Scientist: The target is a phage tail assembly protein from Gammaproteobacteria. The site is a mostly helical surface mixing hydrophobic and polar side chains, and a 72-residue minibinder meets it with its first two helices.

Target sequence: MTQENRLPGWLTLDADAALVRLSRPAQCNGVSVDTLTLRAPTVRDIRLAGKVAGDDAEERELQLFASLAQVSRQDLEGLKLSDYQRLQGAYFRLVQDDTDDTFAYASTGEAPGH

Starting binder: NSNLMNLAERKELYKEVNKELREIAERLIEEGKMSEMPKFFDMYEKLMLALISGRREEVLREFEEIKRRLGQ

Computed backbone of the complex, before any changes:
């Protein structure tokens, strides 16, 4: 069983980005889109989101996702709730996949077949 | 000092904690507790930064905190 067989149909994942299909089009940056792409976060991305949001974990997440997807926080607030939930699931898989690559041996939890 | 891990030790600690962290996150997603995900990500990111830096005590502290607040 591979990592690809465990991904939802709305998610395409590689080491550098997660492509998320939305269940319905959303307005982002003044245009209608049916996908959003989250890039893998850097230490700078995480630090800046925390600096802006302080102790508010929900605001921190919004700031981080806005930066990773290159949209505004207002755009994210306009998403259907289940589509925002898709971003949360995608983000976790993106950062977990990147961490697995860093500690490659730990990928015995279903490493690719080759 | 004993608080700094080499690469092999970081790999072993990652293996030890990753399975349970993944299970917690997947449960939060499955149970629809999406308002808890920002709290999980905040702690998870601190844990991963500590792990990359080799800071065993900080990794274990964050791991226990995640389990205490979000584990079930």
């Amino acid at each position: 069983m591979t990592q690809e067989n465990r991904l939802p149909g709305w998610l395409t994942l590689d080491a550098d980005a997660a492509l998320v299909r939305l269940s319905r089009p959303a307005q982002c940056n003044g245009v209608s889109v049916d996908t959003l792409t989250l890039r893998a976060p850097t230490v700078r991305d995480i630090r800046l989101a925390g600096k802006v949001a302080g102790d508010d974990a929900e605001e921190r997440e919004l700031q981080l996702f806005a930066s990773l997807a290159q949209v505004s926080r207002q755009d994210l607030e306009g998403l259907k709730l289940s589509d925002y939930q898709r971003l949360q699931g995608a983000y976790f898989r993106l950062v977990q996949d990147d961490t697995d690559d860093t500690f490659a041996y730990a990928s015995t939890g279903e490493a690719p077949g080759h | 000092n004993s608080n700094l891990m080499n690469l092999a030790e970081r790999k072993e600690l990652y293996k030890e904690v990753n399975k349970e962290l993944r299970e917690i996150a997947e449960r939060l997603i499955e149970e629809g507790k999406m308002s808890e995900m920002p709290k999980f990500f905040d702690m998870y990111e601190k844990l991963m930064l500590a792990l990359i830096s080799g800071r065993r005590e900080e990794v274990l502290r964050e791991f226990e905190e995640i389990k205490r607040r979000l584990g079930q």

How is each mutant judged?

Colleague: Structures and outcomes both come from a prediction model's assessment of the interface, with nothing measured in a lab. Each mutant is compared with the parent, the best binder so far.

Scientist: What do K11D and Y14M do in the first helix?

Colleague: The mutant is probably inferior by the score, so the parent stays. Both original residues lie against target F103, and Y14 also touches target T99 and hydrogen-bonds to D100. Neither replacement holds a steady contact, and the binder shifts position.

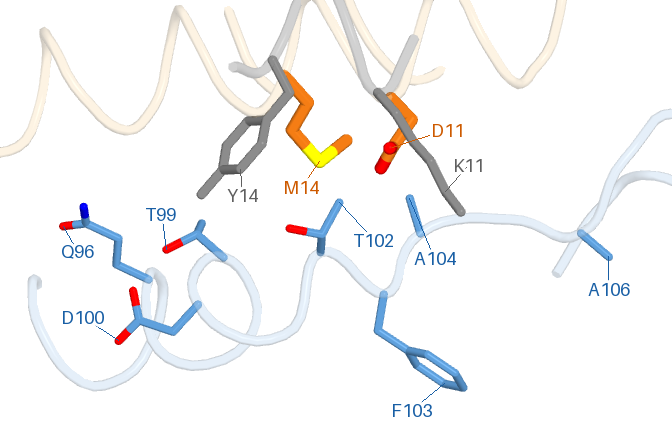
K11D and Y14M near target T99, D100 and F103, with old side chains gray, new ones orange and target residues blue. Dashes in these pictures mark polar contacts in a single prediction; some don't hold up in repeat predictions, and the text doesn't count them.

Scientist: And Y44F, in the second helix?

Colleague: It scores level with the parent and is not kept. The ring still meets target V95, though no longer F92. The hydroxyl appears dispensable here.

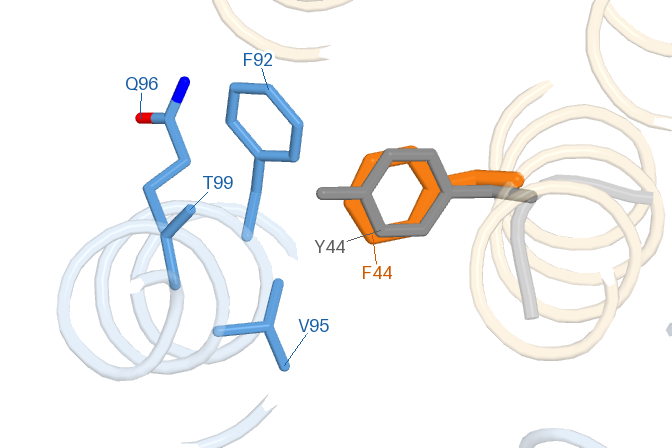
Y44F beside target F92, V95 and Q96.

Scientist: What about Y14W?

Colleague: This mutant is predicted to bind far more tightly and becomes the parent. Tryptophan gives up the hydrogen bond to target D100 but stays against T99 and F103, where its broader ring plausibly buries more surface. Elsewhere, binder F41 gains target F65, and binder L49 gains target V43.

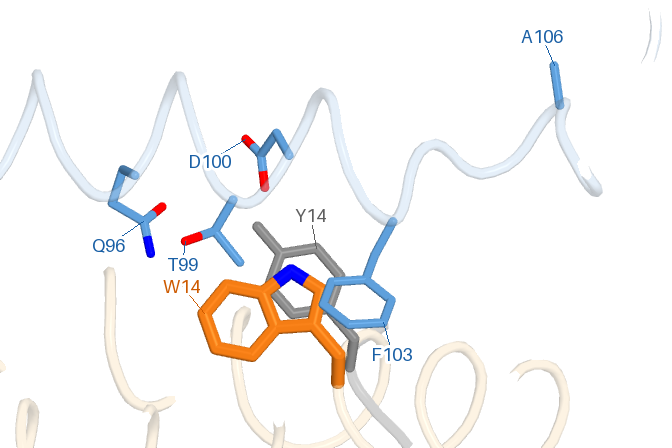
Y14W beside target T99, D100 and F103.

Scientist: How does E26S with L49I fare?

Colleague: It scores below the parent. Binder position 26 has no steady contact before or after, and isoleucine touches target V43 as leucine does, so the local contacts offer little explanation. Binder M34 does lose its backbone hydrogen bond to target Q88.

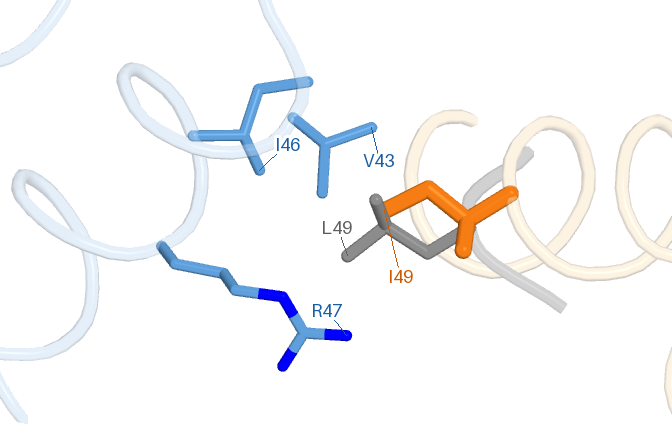
L49I near target V43, I46 and R47.

Scientist: Suppose L7K is combined with Y44F?

Colleague: Predicted binding is essentially unchanged, and the parent stays. The lysine only grazes target F103, while phenylalanine keeps tyrosine's contacts with target F92 and V95.

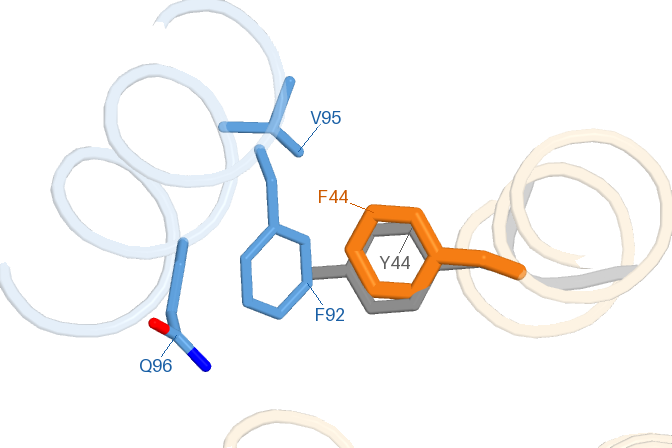
Y44F with target F92, V95 and Q96.

Scientist: What happens with M37S and E45N?

Colleague: The mutant scores far below the parent. Serine loses methionine's contact with target Q88. Asparagine still hydrogen-bonds to target Y91 but, being neutral, cannot keep glutamate's salt bridge to target R60. Either loss from the second helix could be responsible.

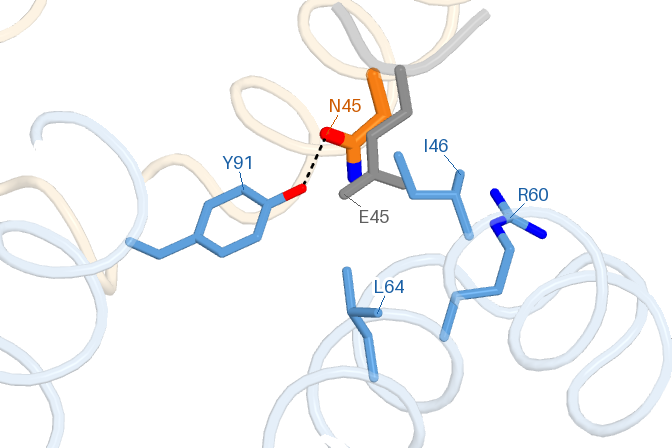
E45N among target I46, R60 and Y91.

Scientist: And I29Q with P38A?

Colleague: They roughly tie with the parent and are set aside. Isoleucine rests on target G89, whereas glutamine only skims it and Q85. Alanine keeps proline's contacts with target E58 and E61 but not A57, which suggests that proline is not essential.

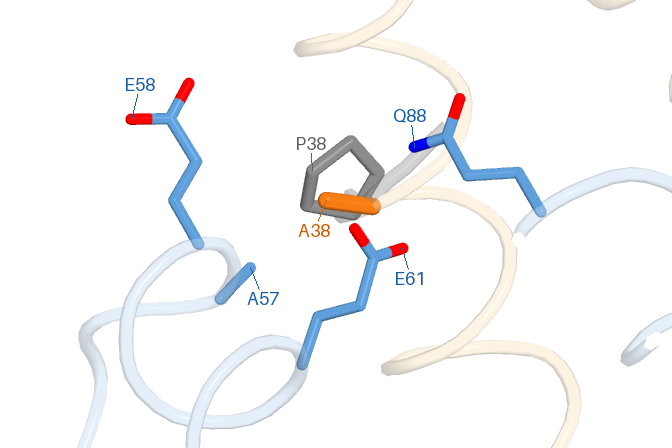
P38A near target A57, E58 and E61.

Scientist: What comes of A25F and M48I?

Colleague: The pair is superior by the score and is carried forward. In the first helix, alanine touches only target F92, while phenylalanine also covers G89, where the absent side chain likely leaves room for a ring. Isoleucine keeps methionine's contact with target T99, and binder E26 gains a salt bridge to target R93. Neither mutation can be credited alone.

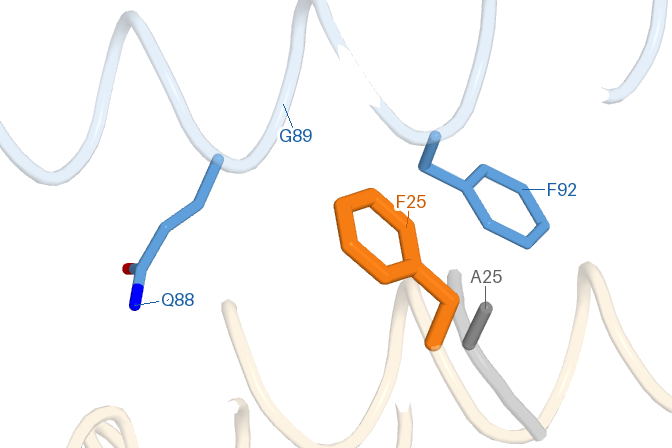
A25F beside target Q88, G89 and F92.

Scientist: Then E26W, next door?

Colleague: It is predicted to bind far more weakly. Tryptophan lies against target R93 in place of the salt bridge, while binder W14 loses target Q96 and binder M34 loses target Q88. The bulky ring may disturb how the binder sits.

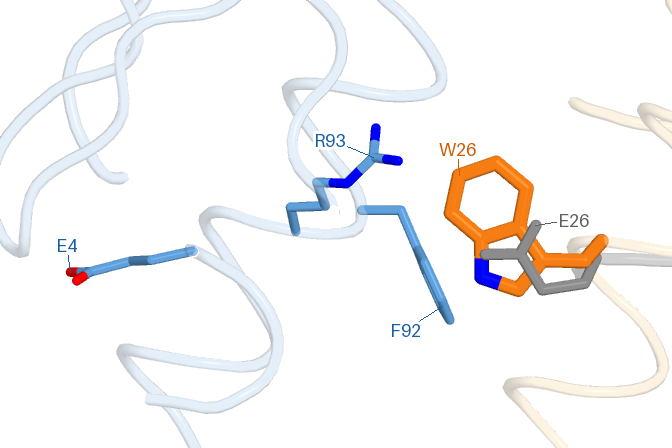
E26W near target E4, F92 and R93.

Scientist: How about F41V with Y44L?

Colleague: By the score, that is far inferior. Binder F41 nestles among target E61, F65, Q88, Y91 and F92, but valine reaches only Y91. Leucine keeps target F92 but loses V95 and tyrosine's hydrogen bond to the target's Q96 backbone. Removing both rings probably leaves the center of the interface underfilled.

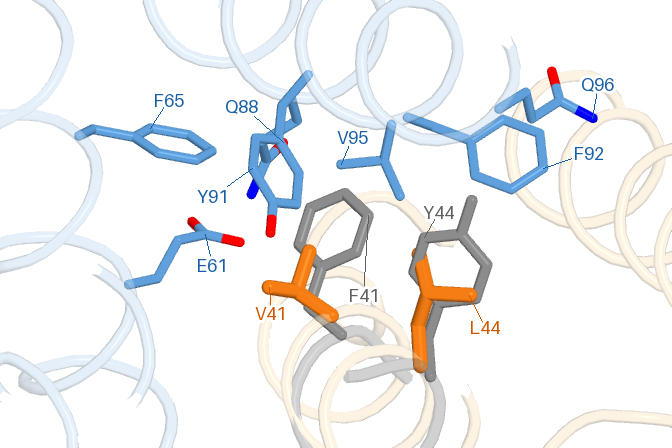
F41V and Y44L among target F65, Y91, F92 and V95.

Scientist: And F41L alone?

Colleague: It scores about the same, so F41 stays. Leucine loses target E61 and F65 but retains Q88, Y91 and F92. A sufficiently long hydrophobic side chain seems adequate, at least with binder Y44 present.

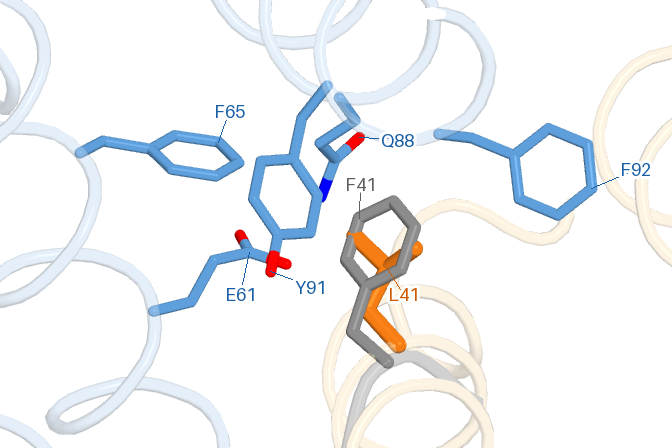
F41L among target E61, F65, Q88, Y91 and F92.

Scientist: What does I48E do?

Colleague: Predicted binding is much weaker. Isoleucine rests against target T99. Glutamate hydrogen-bonds to that residue but brings a negative charge close to target D98. Repulsion and the cost of partly burying a charge likely outweigh the new bond.

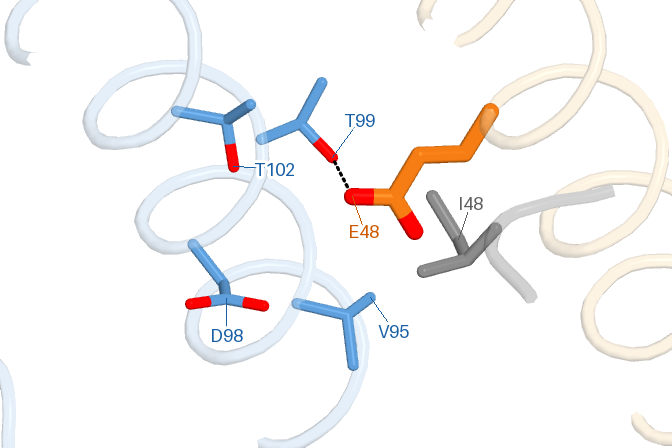
I48E near target V95, D98 and T99.

Scientist: What about M34R?

Colleague: It is on a par with the parent and is not adopted. Arginine keeps target Q85 but loses Q88. The salt bridge from binder E26 to target R93 also disappears, suggesting that its loss alone does not explain E26W.

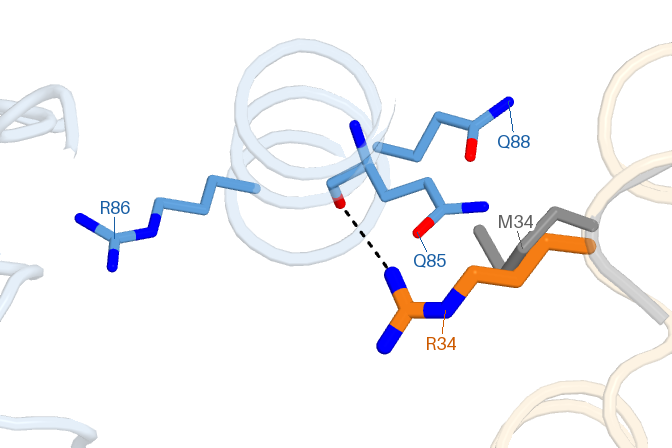
M34R beside target Q85, R86 and Q88.

Scientist: And L49N?

Colleague: That scores far below the parent. Leucine only brushes target V43 and I46, and asparagine has no steady contact. Such light contacts hardly explain the drop, but binder W14, M34 and F41 also lose contacts, so a hydrophobic residue here may help seat the whole binder.

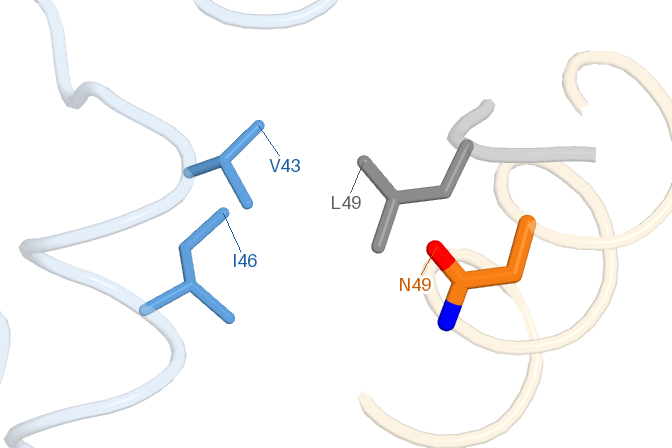
L49N near target V43 and I46.

Scientist: How does I29Q fare with M34V?

Colleague: This mutant scores above the parent and replaces it. Glutamine hydrogen-bonds with target Q85, which isoleucine hardly reaches. Where methionine touches target Q85 and Q88, valine fits against L81, Y84 and Q85, and its backbone hydrogen-bonds to Q88. I29Q brings no gain alongside P38A, hinting that valine matters, but the parents differ and neither mutation is isolated.

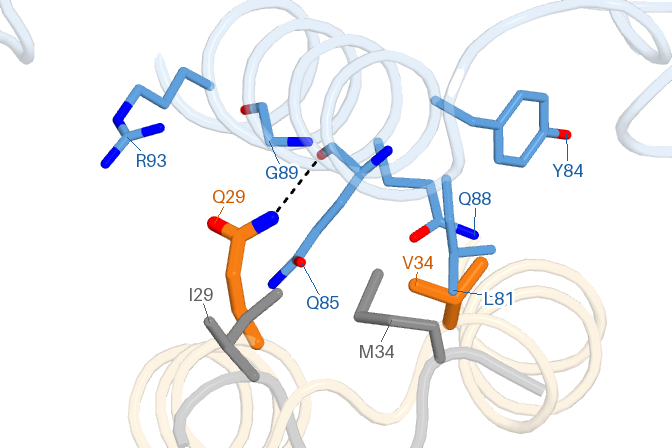
I29Q and M34V among target L81, Y84, Q85 and Q88.

Scientist: What do N18T and E45I give?

Colleague: A mutant that is inferior by the score. Threonine keeps asparagine's hydrogen bond to target Q96 but not the one to D100. Isoleucine touches target I46 and V95, yet cannot supply glutamate's salt bridge to R60 or hydrogen bond to Y91.

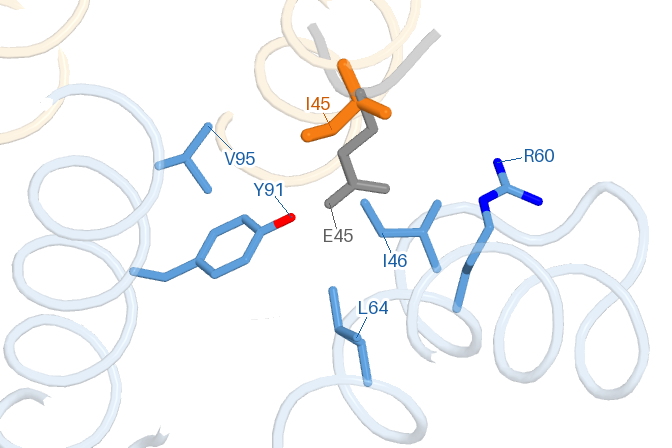
E45I among target I46, R60, Y91 and V95.

Scientist: And E45Q by itself?

Colleague: It is predicted to bind more weakly. Glutamine has nearly glutamate's shape and keeps both the contact with target I46 and the hydrogen bond to Y91, but the salt bridge to target R60 is gone. Although contacts shift elsewhere too, this points to the charge, as every replacement tried here loses that bridge.

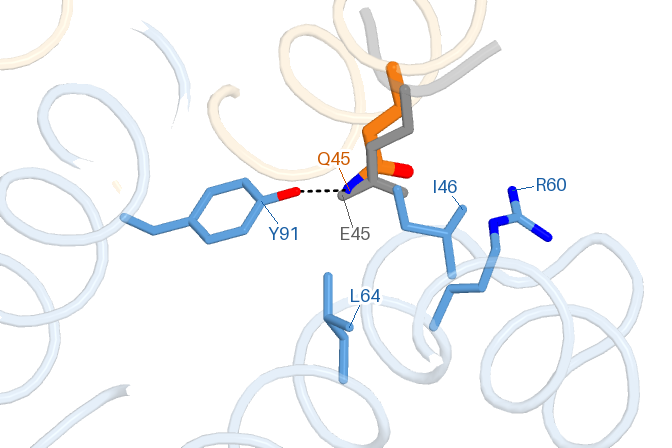
E45Q among target I46, R60 and Y91.

Scientist: Which design comes out best overall?

Colleague: The one carrying Y14W, A25F, I29Q, M34V and M48I. It scores far above the start, and its interface is predicted with confidence.

Its sequence is: NSNLMNLAERKELWKEVNKELREIFERLQEEGKVSEMPKFFDMYEKLILALISGRREEVLREFEEIKRRLGQ

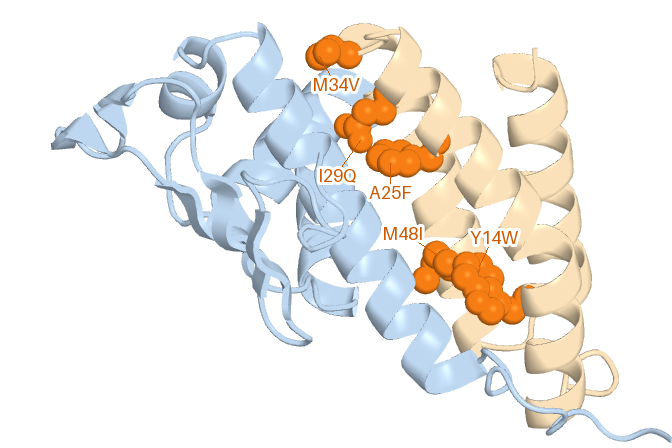
The final complex, with the target pale blue, the binder pale orange and side chains that differ from the start as orange spheres.

Scientist: So what does this target want from a binder?

Colleague: The predictions favor hydrophobic cover along the target's surface from L81 to F103, supported by well-placed polar groups. On the binder's first helix, that means tryptophan at 14, against target T99 and F103. On the second, it means a large hydrophobic residue at 41, either phenylalanine or leucine, and probably an aromatic ring at 44, around target Y91, F92 and V95. Position 45 does best as glutamate facing target R60, and 48 and 49 as hydrophobic residues. Binder F25 with I48, and Q29 with V34, are favored as pairs.

The predictions argue against negative charge at 48 near target D98, a neutral residue at 45, asparagine at 49, tryptophan at 26, and shrinking 41 and 44 together.